# Side-chain replacements in a minibinder against a DUF5678 protein

The target, a DUF5678 domain-containing protein from Bacillales (possibly one domain of it): MNWEDVRQAFPKHWVLIEATGAYTNGQSERILEEITPLKKFSNSPEAMRAYQEIHREEPNRELYVLHTSRKRPNIIEKKRVGVRR

The starting 67-residue minibinder: DEKEEIFYFIVERIFNILARRRREKKLSKDKIKEIFSIALSILKSFGVDERLLEEFIRFFEEFLKSQ

The binder's first helix lies across target residues Trp14, Tyr51 and the stretch from Tyr64 to Arg70. Its third helix meets the target helix carrying Pro45, Met48, Arg49 and Gln52. All structures and binding outcomes here are computed, and none has been measured. Each round is compared with the parent, meaning the best design so far.

## Round 1: A19F

A19F is a predicted loss for binding. Ala19, in the binder's first helix, fits against target Met48 and Tyr51, whereas phenylalanine keeps only Tyr51. Binder Phe15 also leaves target Tyr64, suggesting that the ring is too bulky here.

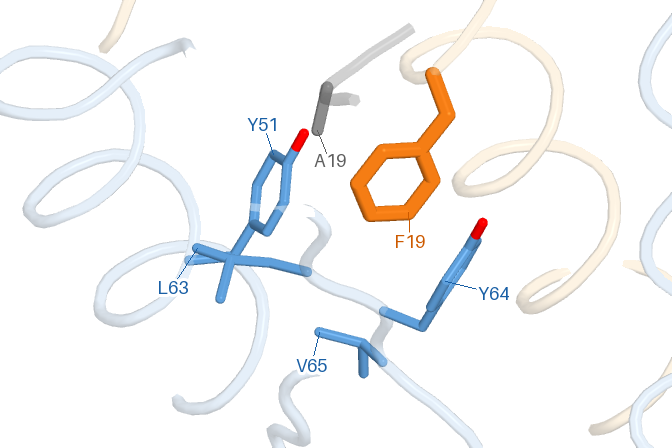
A19F near target Tyr51, Leu63, Tyr64 and Val65, with the old binder laid onto the new pose, the old side chain gray, the new one orange and target residues blue. These views use one predicted model apiece and draw its polar contacts as dashes; the text counts only contacts that most of the models share.

## Round 2: E5P

Against the target, the E5P form is predicted to perform far worse than the parent. Binder Glu5 only grazes target Ser69 and Arg70, and proline makes no lasting contact. So little lost contact hardly explains the result. Proline lacks a backbone NH and may distort the start of the first helix.

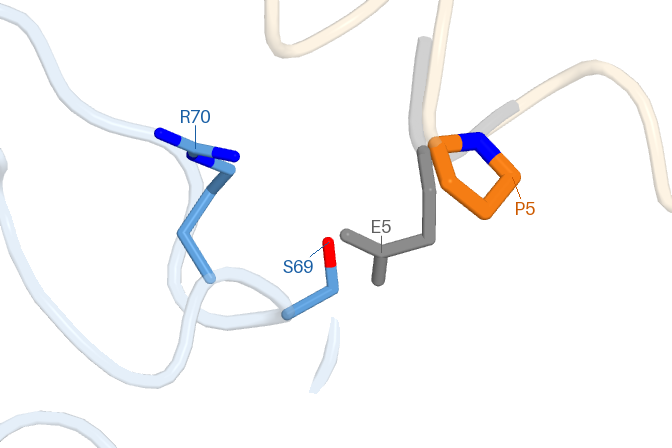
E5P beside target Ser69 and Arg70.

## Round 3: Y8S

With Y8S, the binder's modelled affinity falls sharply. Tyr8 in the first helix spreads its ring over target Trp14, His67, Ser69 and Arg70. The serine variant cannot be placed reliably on the target, probably because so small a side chain leaves that patch uncovered.

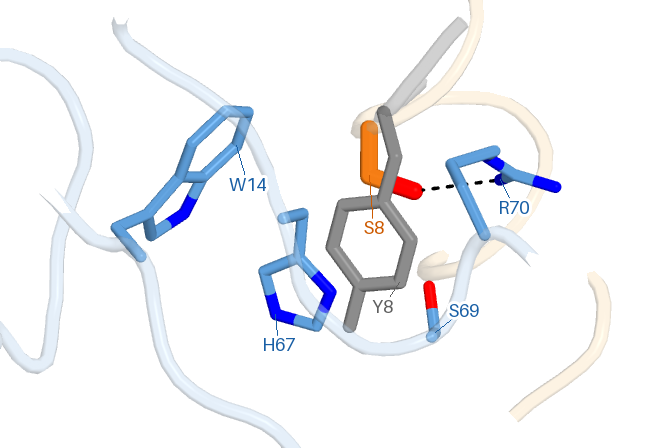
Y8S with target Trp14, His67, Ser69 and Arg70.

## Round 4: E62A

E62A is a large predicted loss. Glu62, in the binder's third helix, rests against target Pro45, Met48 and Arg49 and forms a salt bridge with the arginine. Alanine still touches Pro45 and Met48 but loses Arg49 entirely, so reach and negative charge appear to matter.

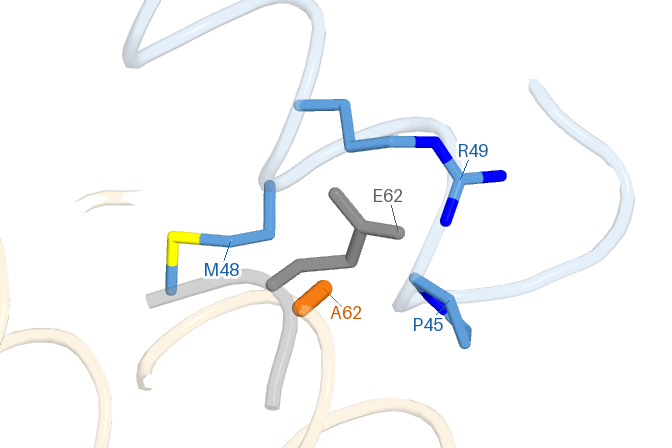
E62A with target Pro45, Met48 and Arg49.

## Round 5: R23K

The R23K form is expected to bind better than the parent. Arg23 in the binder's first helix donates a hydrogen bond to the backbone of target Pro59, while lysine keeps the charge but finds no steady partner. The contacts do not explain the gain. R23K is carried forward.

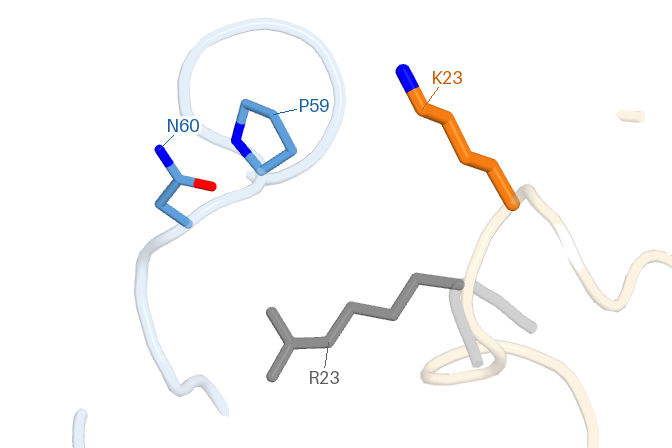
R23K near target Pro59 and Asn60.

## Round 6: K44R

K44R lowers the predicted affinity. This position is in the binder's second helix, and neither side chain holds a contact with the target, so the interface offers no explanation.

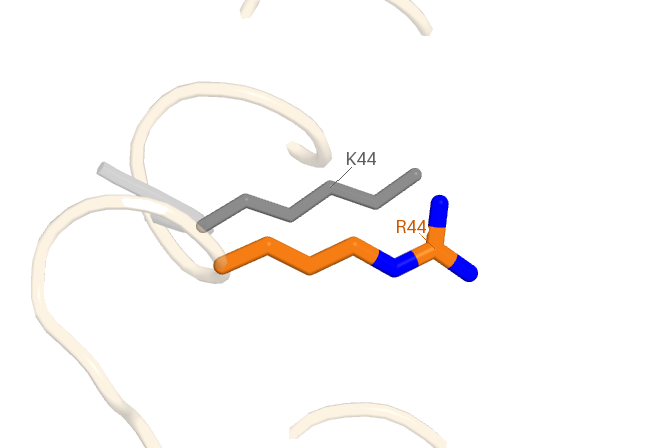
K44R, with no target residue close enough to be drawn.

## Round 7: Y8V

Y8V is a heavy loss for computed binding. Valine still touches target Trp14, His67 and Arg70, but misses Ser69. Farther along the helix, binder Ala19 and Arg20 lose hydrogen bonds to target Tyr51 and the Leu63 backbone. Taken with Y8S, this suggests that position 8 needs tyrosine's broad ring, and that neither a hydroxyl nor a small hydrophobic group is enough.

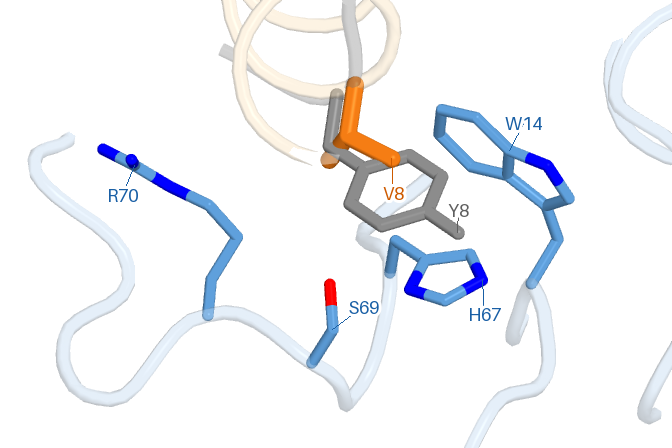
Y8V with target Trp14, His67, Ser69 and Arg70.

## Round 8: E12S, F15L, R22I and R58F

The form with E12S, F15L, R22I and R58F is predicted to perform far worse than the parent, and it has no dependable bound position. In the parent, Glu12 touches target Trp14 and Leu66, hydrogen-bonds to the His67 backbone and pairs with Arg70. Binder Phe15 nestles among target Met48, Tyr51, Tyr64 and Val65. Binder Arg22 merely brushes target Val83, and binder Arg58 leans on target Pro45. Shrinking the well-connected residues 12 and 15 is the likeliest cause, but no replacement is isolated.

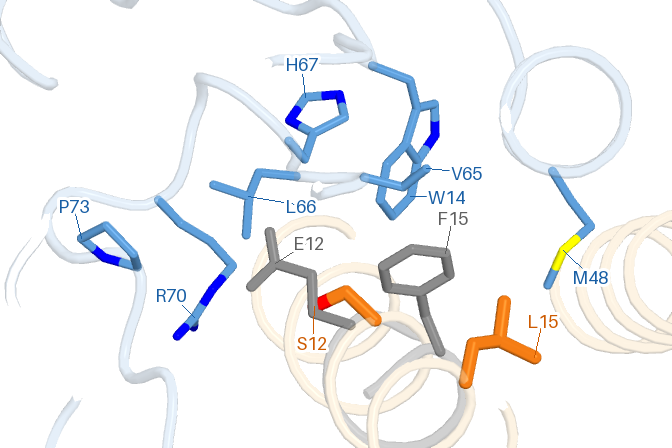
E12S and F15L, laid onto the earlier design's pose, with target Trp14, Met48, Val65, Leu66, His67, Arg70 and Pro73.

## Round 9: F59W

When the binder takes F59W, its predicted affinity drops steeply. Phe59 in the third helix sits against target Ser44, Pro45 and Met48, and the tryptophan variant yields no trustworthy complex. The larger indole probably overfills this space.

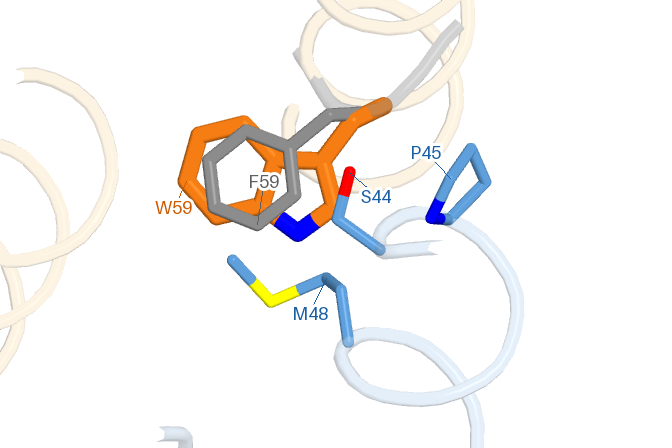
F59W, laid onto the earlier design's pose, with target Ser44, Pro45 and Met48.

## Round 10: N16Q

N16Q is a predicted gain. Asn16 in the binder's first helix scarcely reaches target Tyr64 and Ile75, whereas glutamine settles against Ile75. Its extra methylene plausibly closes a gap while keeping a polar tip.

Other contacts shift too. Binder Glu5 gains a salt bridge to target Arg70, binder Leu18 takes over from Ala19 on target Met48, and binder Phe15 trades target Tyr64 for Ala47. N16Q joins R23K in the parent.

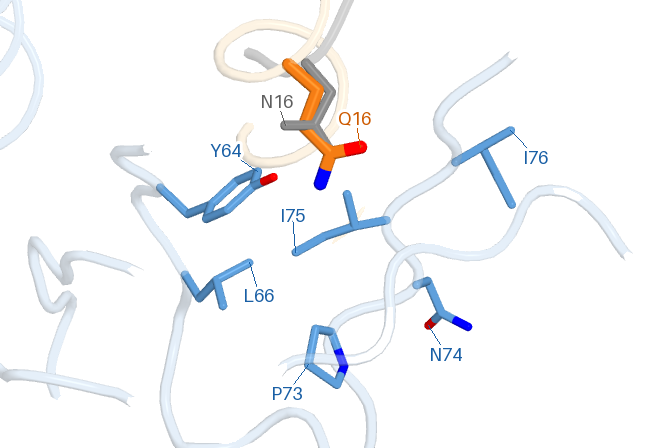
N16Q with target Tyr64, Leu66, Pro73, Asn74, Ile75 and Ile76.

## Round 11: F9A, E12Q, Q16N and S66A

With F9A, E12Q, Q16N and S66A, the modelled binder performs far worse than the parent. Its position on the target also shifts. Ala9 gives up most of Phe9's contact with target Arg70. Gln12 cannot form Glu12's salt bridge to that arginine, loses target Trp14, and hydrogen-bonds to the target backbone at Pro73 instead of His67.

Binder Asn16 swaps contact with target Ile75 for a hydrogen bond to the Ile76 backbone, and binder Ala66 touches target Gln52 without serine's hydrogen bond. Neutralizing Glu12 and undoing N16Q are plausible causes, though their shares cannot be separated.

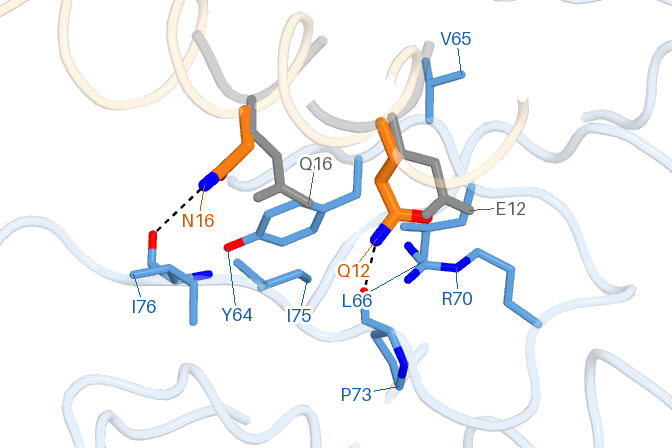
E12Q and Q16N with target Tyr64, Val65, Leu66, Arg70, Pro73, Ile75 and Ile76.

## Round 12: R13I

R13I reduces the expected affinity. Binder Arg13 sits near the like charge of target Arg70 and hydrogen-bonds to the Asn74 backbone, while isoleucine only skims Asn74. Neighboring Glu12 moves from target Trp14 and His67 toward Pro73 and Asn74, and binder Glu5 loses its salt bridge. That rearrangement may outweigh any relief from charge repulsion.

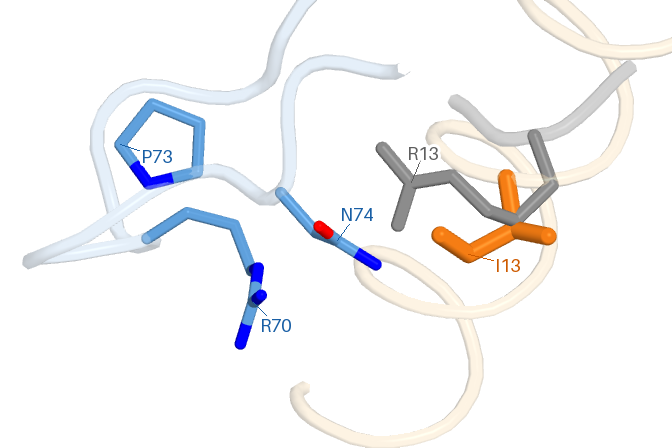
R13I with target Arg70, Pro73 and Asn74.

## Round 13: E5D

E5D is predicted to be binding-neutral. Aspartate keeps the salt bridge to target Arg70, although binder Glu12 no longer lies against that arginine. Either acid seems to serve, and the parent keeps Glu5.

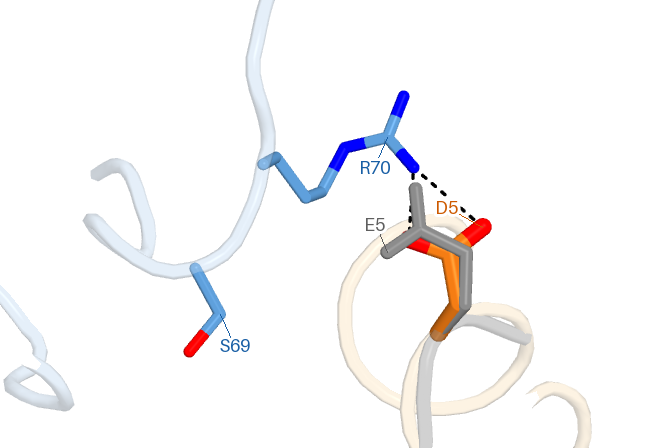
E5D beside target Ser69 and Arg70.

## Round 14: R58E

The R58E form is computed to perform on a par with the parent. Both side chains lean from the binder's third helix onto target Pro45. Tolerance of a charge reversal suggests that this contact uses their shared aliphatic stem. Arg58 stays.

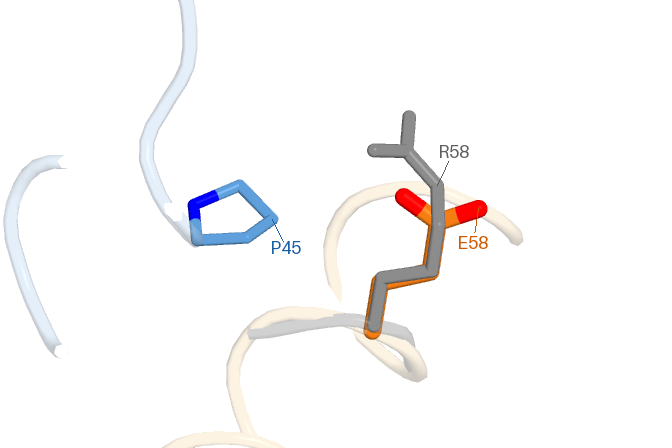
R58E beside target Pro45.

## Round 15: F9I

With F9I, predicted affinity holds steady. Isoleucine rests on target Arg70 as phenylalanine does, so an aromatic ring seems unnecessary here. Binder Arg13 moves away from Arg70 and loses its hydrogen bond to target Asn74 at no evident net cost. The parent is unchanged.

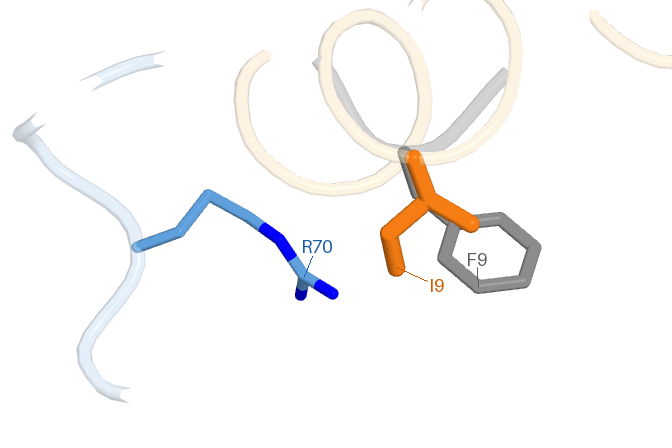
F9I beside target Arg70.

## Round 16: F9A, R22Q, S37N and S66A

Together, F9A, R22Q, S37N and S66A are a predicted gain. Binder Arg22, which in this parent lies against target Pro59, becomes a glutamine that hydrogen-bonds to target Gln52 and rests on His55. Binder Ala66 still touches Gln52 but gives up its own hydrogen bond, and Ala9 only brushes target Arg70. Position 37, in the second helix, has no steady contact in either form.

Nearby, binder Phe15, Ala19 and Lys23 pick up target Tyr64, Tyr51 and His55, respectively. The new glutamine is an appealing explanation, but none of the replacements is tested alone. F9A and S66A also appear in round 11, which points suspicion there toward E12Q and Q16N. The whole set is carried forward.

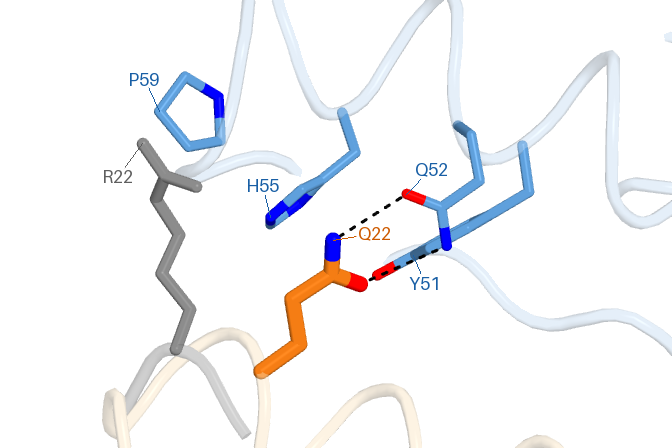
R22Q with target Tyr51, Gln52, His55 and Pro59.

## Round 17: R20Y

The R20Y form is expected to bind less well than the parent. Both side chains reach from the first helix to target Lys78. However, binder Phe15 slips off target Tyr64, Ala19 off Tyr51, and binder Gln22 loses its hydrogen bond to target Gln52. The rigid ring may reseat the helix, and new contacts, such as binder Leu18 on target Met48, apparently fail to compensate.

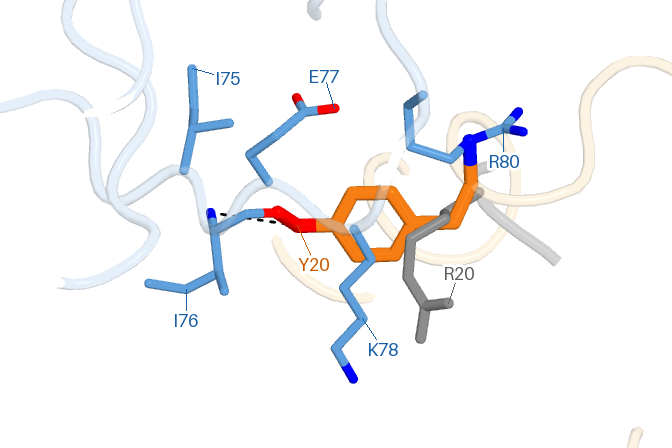
R20Y with target Ile75, Ile76, Glu77, Lys78 and Arg80.

## Round 18: F15Y, R58K, F59L and E62K

Under F15Y, R58K, F59L and E62K, modelled affinity falls a long way, and no convincing bound arrangement emerges. Tyr15 would bring a hydroxyl into the largely hydrophobic pocket around target Met48 and Val65. Leu59 would offer less surface to target Pro45 and Met48, and Lys62 would face target Arg49 with a like charge. Earlier rounds make E62K suspect and R58K less so, but no single cause is established.

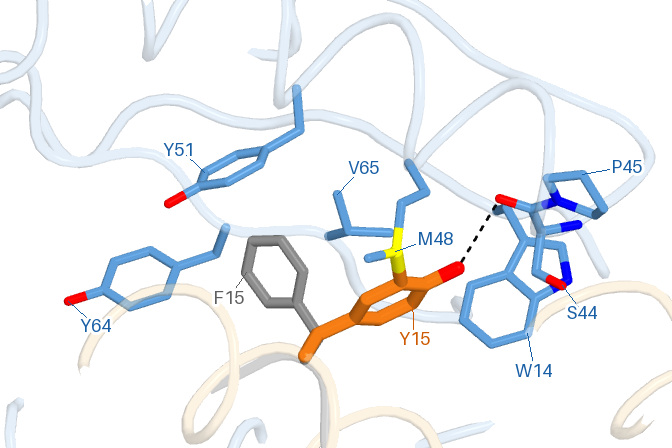
F15Y with target Trp14, Ser44, Pro45, Met48, Tyr51, Tyr64 and Val65.

## Round 19: Q67T

Q67T is a predicted loss. The binder's terminal Gln67 just grazes target Gln52, and threonine has no steady contact. As with R20Y, binder Phe15, Ala19 and Gln22 lose links to target Tyr64, Tyr51 and Gln52, so the effect may be indirect.

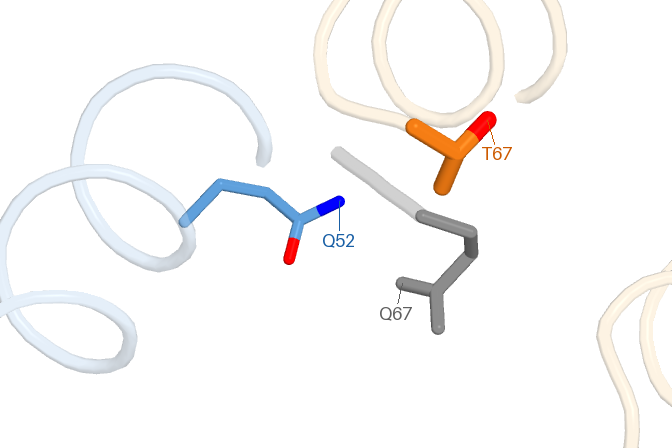
Q67T beside target Gln52.

## The best design

The best design comes from round 16: DEKEEIFYAIVERIFQILARRQKEKKLSKDKIKEIFNIALSILKSFGVDERLLEEFIRFFEEFLKAQ

It carries F9A, N16Q, R22Q, R23K, S37N and S66A. It is predicted to bind far better than the starting design, and its interface is modelled with confidence.

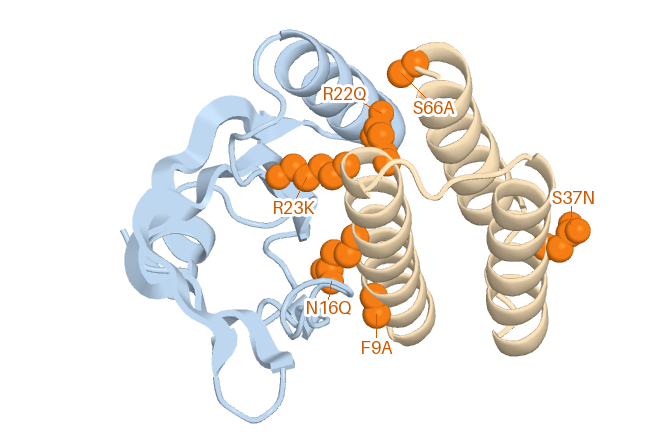
The final complex, with the target pale blue, the binder pale orange and side chains that differ from the start shown as orange spheres.

## What this target wants

On the binder's first helix, the predictions favor a broad tyrosine ring at 8 over target Trp14 and His67, a small residue at 19 against target Tyr51, and glutamine at 16 to reach target Ile75. On the third helix, they favor phenylalanine at 59 against target Pro45 and Met48, and glutamate at 62 to pair with target Arg49.

Binder Glu12, paired with target Arg70, and binder Phe15, beside target Met48, also look central, though they change only in combinations. The same caution applies to binder Gln22 at target Gln52. Lysine is preferred to arginine at binder positions 23 and 44, for unclear reasons. Positions 9 and 58 allow some variation, and position 5 accepts either acid.

The models argue against proline at 5, small side chains at 8, extra bulk at 19 or 59, and removing the acid at 62. They also disfavor isoleucine at 13, tyrosine at 20 and threonine at 67, each of which disturbs neighboring contacts.